# Designing a minibinder against UPF0102 protein FJ311_13250

The target was FJ311_13250, a UPF0102 protein from Rhodospirillales. Its site comprised a leucine-rich helix, neighbouring strands bearing several arginines, and a tryptophan-containing loop.

Target sequence: MSGRAAELVALLLLTLKGYRVLARRFSIGAGTGAGEVDVIARRGHTLAFVEVKSRPDLNTAAESIRPDQRRRIARAADAFVAKRPGLRDCQVRFDAILVAPGRWPRHVPNAWRADE

Starting binder, 94 residues: RNEEAEEELLEFLESLKEFWKEDFGDEGKELFDKLIEGVKEYLKSGDKEGVKKVFEEFFEKMKDYNPFFDEEDFEEFFEIFLEFVEEFYEEDRQ

A model of the two together, with the target as the first chain:
Amino acid sequence: MSGRAAELVALLLLTLKGYRVLARRFSIGAGTGAGEVDVIARRGHTLAFVEVKSRPDLNTAAESIRPDQRRRIARAADAFVAKRPGLRDCQVRFDAILVAPGRWPRHVPNAWRADE
Amino acid sequence: RNEEAEEELLEFLESLKEFWKEDFGDEGKELFDKLIEGVKEYLKSGDKEGVKKVFEEFFEKMKDYNPFFDEEDFEEFFEIFLEFVEEFYEEDRQ
Repeated sequence: MSGRAAELVALLLLTLKGYRVLARRFSIGAGTGAGEVDVIARRGHTLAFVEVKSRPDLNTAAESIRPDQRRRIARAADAFVAKRPGLRDCQVRFDAILVAPGRWPRHVPNAWRADE
Repeated sequence: RNEEAEEELLEFLESLKEFWKEDFGDEGKELFDKLIEGVKEYLKSGDKEGVKKVFEEFFEKMKDYNPFFDEEDFEEFFEIFLEFVEEFYEEDRQ
């Protein structure tokens, strides 16, 4: 499954769950890897920064998100909120969406915390 | 023969009803109920055109909330959805 296909599945899943998608493939540092996140979505007072992954096992996938990737997503989250004061009162959440052929995608809310 | 996968899909969709009612009122609930019924009918009959129309109606109503979906994205998504469901019914997987 292509990265675009997995991203489209994640966007659909979030839409079906009532999220408003605010951004796709958000990055800072002009592709230097300073900060990036696959999808940014909001529902009510929750602002979710979502990483999309292909994995056969949901528990393993959530635990396999590496610390340097978590830091990059956290930096992207800080940058996104910094320029959008209307989002400063939202609860920031870091989620995973797990995609595999032959299975319906799984949204894992609160898959990790920003702290290191 | 993959009834567990069918139940998983339908349970997922049913679990979303409360979110849709809370956020979009009775109109949202009706729209989502129609989506669920269209999926159920597709699982029974294989009517791809019928379920596609239900998804089209759903996304047309939701386009103001997710402006990143265009018609090309919808067509690609719908093909992916069909692939997922077809894998429910394959007897042998590679």

All structures and outcomes here came from a prediction model rather than measurement, so real binding may differ. Each step edited the best design so far, and only improvements were carried forward. Edits always name binder residues.

## The target helix and the adjoining strand

Step 1 combined L16M/K61H/F69I. Binder L16 had rested against target L16 and K17, and binder F69 against target L11, while K61 had no steady partner. The set was predicted to be neutral and was dropped. The variant could not be placed reliably, leaving its contacts unknown.

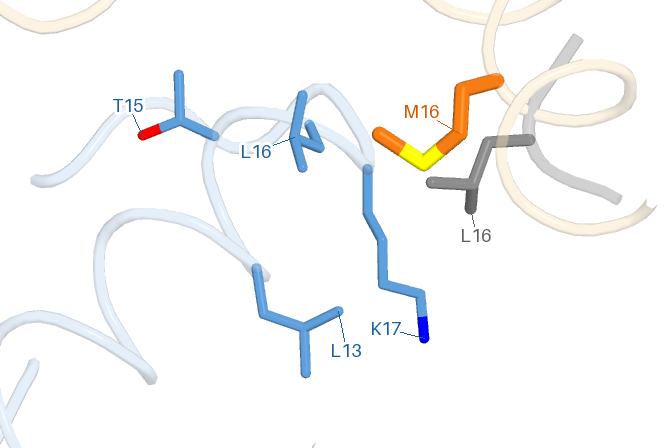
Binder edit L16M, with the old side chain gray, the new one orange, and target L13, T15, L16 and K17 blue. In every panel, a dashed line is a polar contact in that particular model; some don't hold up in repeat predictions, and the text doesn't count them.

In step 2, F12I/F69Q/I80M changed residues that had touched target L13 and W104, L11, and A5, respectively. It came out behind in the prediction. Its pose was uncertain, so lost aromatic packing was only a possible cause.

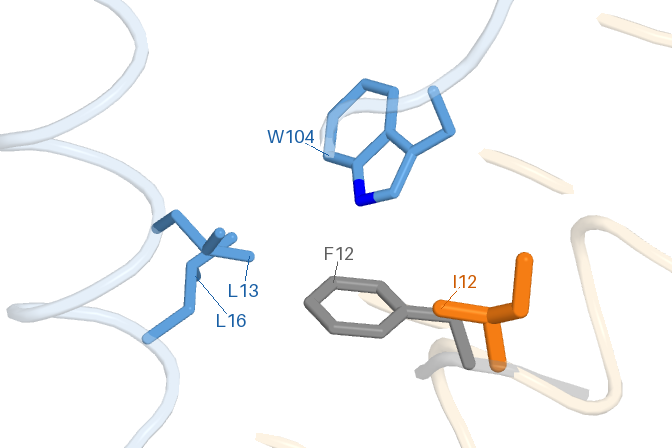
F12I overlaid on the earlier pose, beside target L13, L16 and W104.

Step 3 made L16Q alone, replacing the leucine that met target L16 and K17. The modelled interface improved, and the edit was kept. Glutamine retained the K17 contact, and binder I80 gained one with target L8. A polar tip may suit a position beside a lysine better than leucine does.

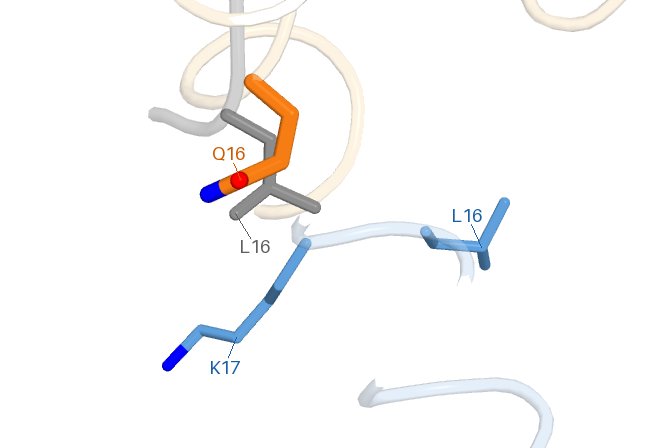
L16Q beside target L16 and K17.

Step 4 tried Q16K/F32Y/N66F, at positions that had touched target K17, grazed target L16 and leaned on target V21, respectively. It was predicted to diminish binding sharply. No dependable pose emerged, although repulsion between the new lysine and target K17 was a plausible contributor.

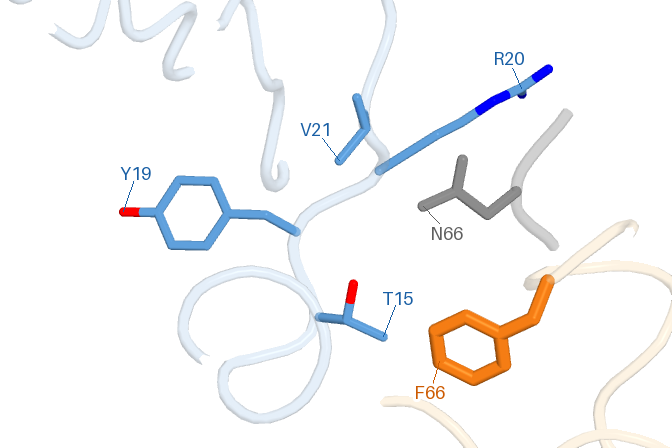
N66F overlaid on the earlier pose, with target T15, Y19, R20 and V21.

## The tryptophan loop and the strand arginines

F88M, in step 5, replaced a ring in binder helix 4 that lay against target G102. The prediction hardly moved, and the edit was left out. Methionine only brushed G102, suggesting that close packing there mattered little in this design.

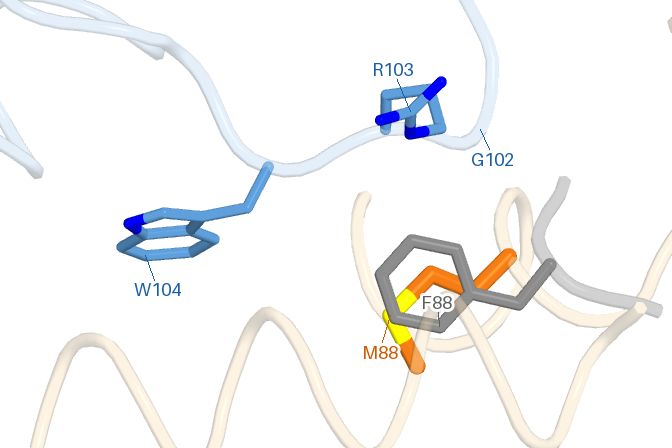
F88M near target G102, R103 and W104.

Step 6 was D73Q, at an aspartate that had formed a salt bridge with target R24. The modelled interface deteriorated. The pose became uncertain, but since glutamine is uncharged, loss of that pairing was the likely reason.

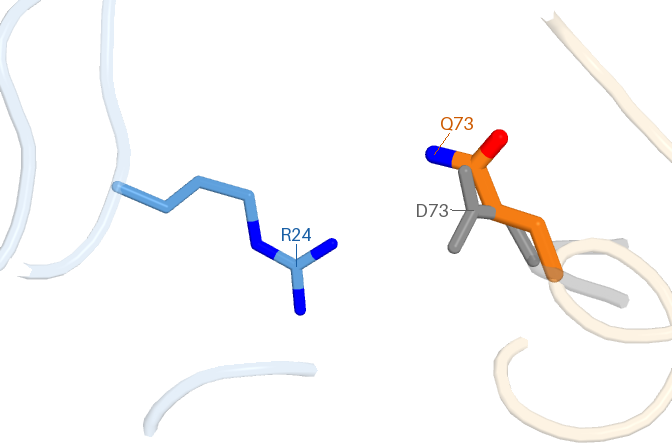
D73Q overlaid on the earlier pose, next to target R24.

Step 7 introduced F19E/N66M/F84L. Binder F19 had covered target K17, G18 and R43, N66 had met target V21, and F84 had lain along target R103, W104 and P105. The combination was predicted to be deleterious. Without a trustworthy pose, the contacts offered no explanation.

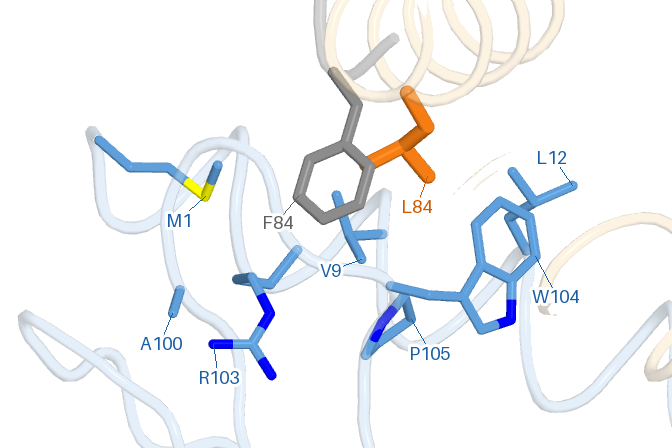
F84L among target M1, V9, L12, A100, R103, W104 and P105.

Step 8, F19N/F84Q/E87S, changed the same two phenylalanines, plus a glutamate hydrogen-bonded to the backbone of target G102. It came out far ahead in the prediction, and all three edits were kept.

Binder N19 hydrogen-bonded to target R43. Q84 bonded to the backbone of target A100 and R103 while still touching W104, and S87 preserved the bond to target G102. Binder F81 also picked up target W104. Amide side chains can satisfy exposed polar groups as phenylalanine cannot, which probably helped, though no single edit could take the credit.

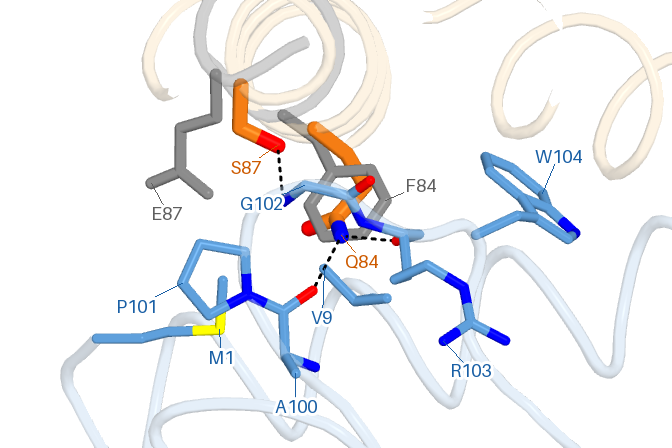
F84Q and E87S with target M1, V9 and the loop from A100 to W104.

Step 9 applied F68L/F77L/F88M. Binder F68 had contacted target V21 and R24, F77 target L8 and L11, and F88 target G102 through W104. The trio was predicted to boost binding and was carried forward.

Binder L68 added target A23, and L77 added target L12, while M88 kept target G102 and W104. The smaller leucines may have fitted this surface more closely. F88M had been neutral alone, which pointed toward the leucines, although that test used an earlier design.

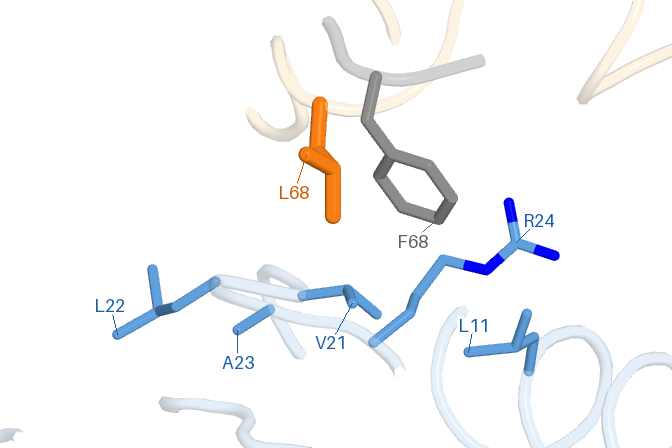
F68L with target L11 and V21 through R24.

## Around target R43 and T15

In step 10, D23K reversed the charge of a helix 1 residue that had paired with target R43. The modelled interface deteriorated badly. Lysine settled against target G18, the salt bridge vanished, and binder N19 also lost its hold on R43. Placing a positive charge near that arginine probably disrupted the local polar network.

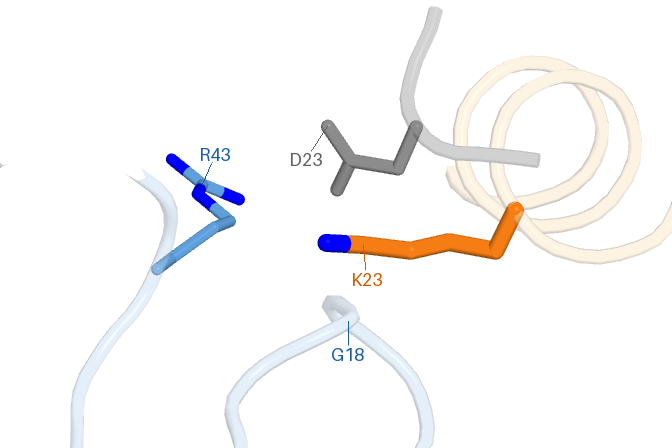
D23K near target G18 and R43.

Step 11 made M62V in helix 3, where methionine had touched target T15. It was predicted to be neutral, so methionine stayed. Valine still reached T15, suggesting that a shorter nonpolar side chain sufficed.

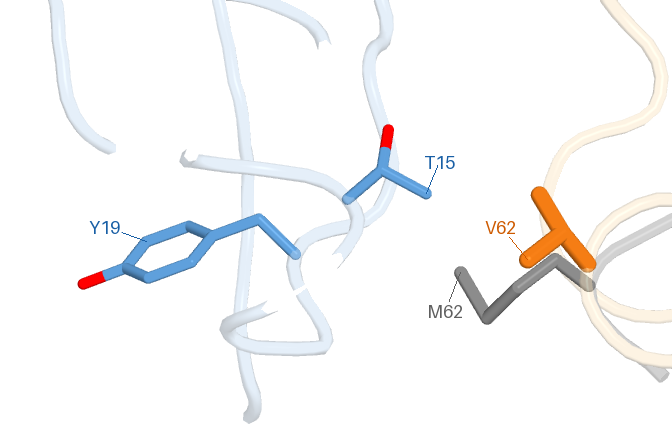
M62V beside target T15 and Y19.

Step 12 tested E4K/F24L/M62V. Of the old residues, only M62 had a steady partner, target T15. This variant fell far behind in the prediction. Binder K4 sat close to the like-charged target R103, V62 barely reached T15, and Q84 lost its packing with target W104. Since M62V alone had been neutral, the other edits or their combination with it seemed responsible, perhaps through charge repulsion.

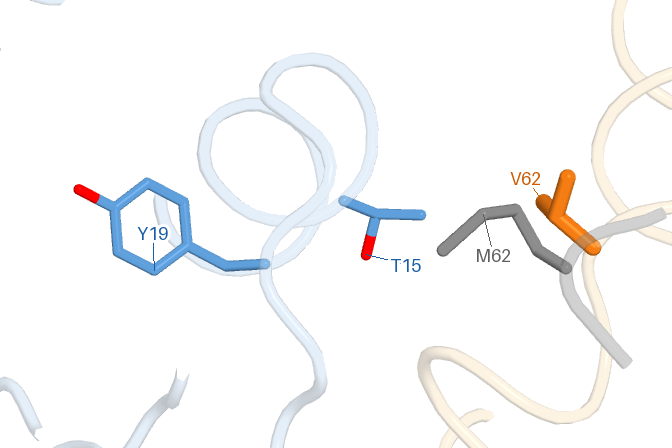
M62V in the triple variant, with target T15 and Y19.

## The strand edge and the hydrophobic centre

Step 13 brought together D23K/Y65R/I80V. Binder D23 had paired with target R43, Y65 had grazed target R20, and I80 had spanned target A5, L8, V9 and L12. The variant came out level in the prediction and was not adopted.

The D23 salt bridge was again lost, and V80 no longer reached target A5, but the backbone of binder R65 hydrogen-bonded to target R20. The accompanying edits apparently offset the cost of D23K, though which one did so was unresolved.

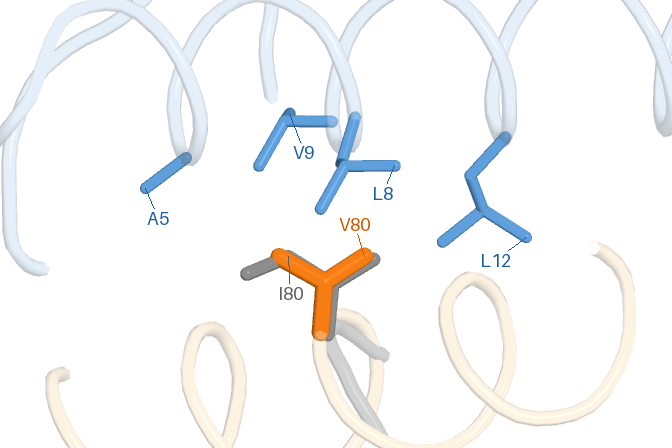
I80V against target A5, L8, V9 and L12.

Step 14 was D23S/F58Y/N66S. Besides the aspartate paired with target R43, it changed F58, which lay on target T15 and L16, and N66, which touched target R20 and bonded to the V21 backbone. The edits were predicted to be strongly deleterious.

All three new residues made hydrogen bonds, S23 to target G18 and R20, Y58 to target T15 and L16, and S66 to target V21. However, the salt bridges from binder D23 and E8 disappeared, as did the packing of binder W20 on target L16. The new bonds presumably could not repay those losses, since polar groups must give up water to form them.

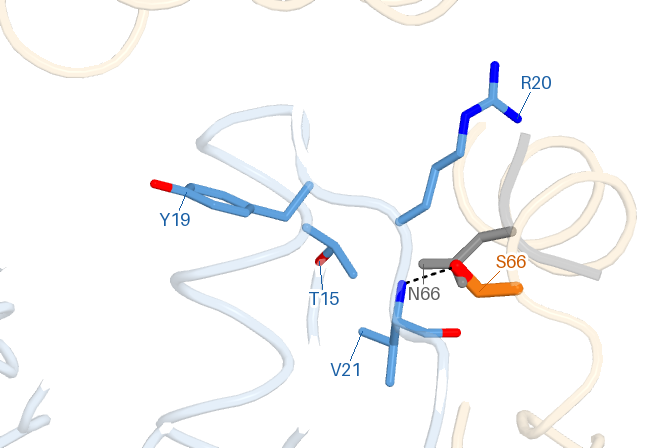
N66S with target T15, Y19, R20 and V21.

In step 15, E8S/Q16R/F69M replaced the salt-bridge partner of target R103, the glutamine on target K17, and a ring contacting target L11 and V21. Predicted binding diminished greatly. The binder shifted, S8 made no steady contact, and M69 kept only target L11. Binder R16 lay against target K17, so like charges may have added to the cost of the lost bridge.

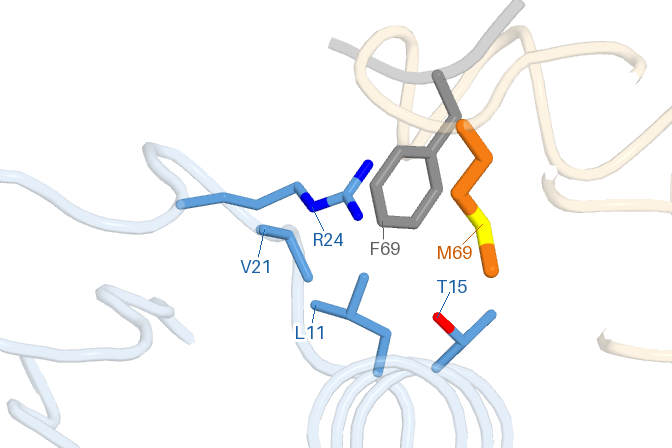
F69M with target L11, T15, V21 and R24.

Step 16, F55L/Y65A/F81L, shrank three aromatics. Binder F55 had skimmed target L12 and L16, Y65 had grazed target R20, and F81 had pressed against target L12 and W104. The modelled interface deteriorated markedly. L81 kept only target L12, L55 had no steady partner, and A65 remained marginal. Losing the W104 contact may have mattered, as may weaker packing within the binder.

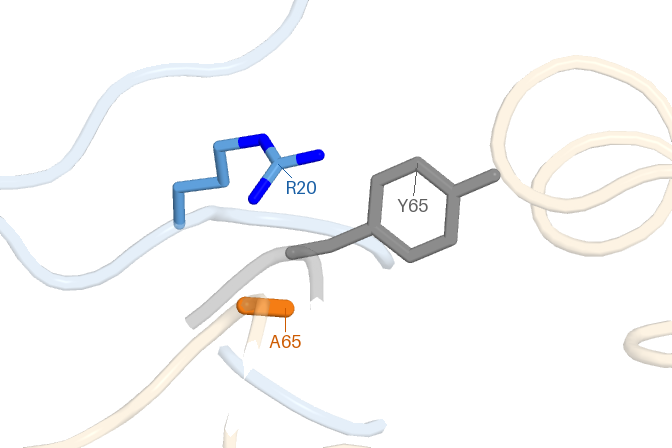
Y65A next to target R20.

## The whole interface

The best design overall came from step 9 and carried L16Q/F19N/F68L/F77L/F84Q/E87S/F88M. It finished far ahead of the start in the prediction, with a confidently modelled interface.

Final sequence: RNEEAEEELLEFLESQKENWKEDFGDEGKELFDKLIEGVKEYLKSGDKEGVKKVFEEFFEKMKDYNPLFDEEDFEELFEIFLEQVESMYEEDRQ

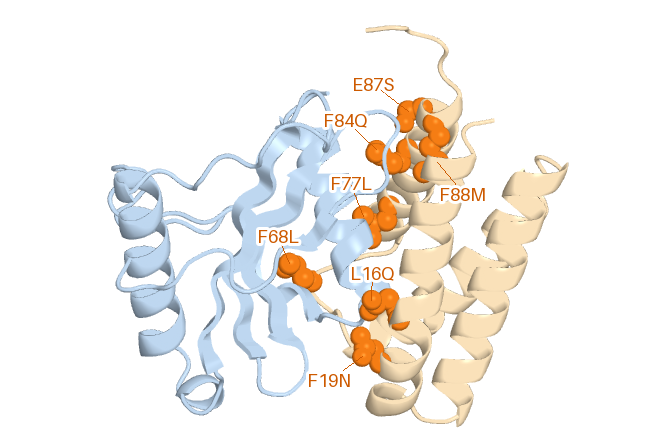
The final complex, with the target pale blue, the binder pale orange, and side chains that differ from the start as orange spheres.

The predictions favored a nonpolar centre, with binder F12, W20, F58, L77, I80 and F81 covering the target helix, F12 and F81 also reaching target W104, and L68 and F69 lying on the adjoining strand. At the edges they favored neutral polar side chains, namely Q16 beside target K17 and, as a group, N19 at target R43 with Q84 and S87 along the target loop's backbone.

They also favored acids opposite the arginines, most clearly binder D23 at target R43 and D73 at target R24, and less certainly E8 at target R103. Changes to avoid included an uncompensated lysine at binder position 23 and, judging only from combined edits, positive charge at 4 or 16, smaller side chains at 12 or 81, and a hydroxyl on the ring at 58.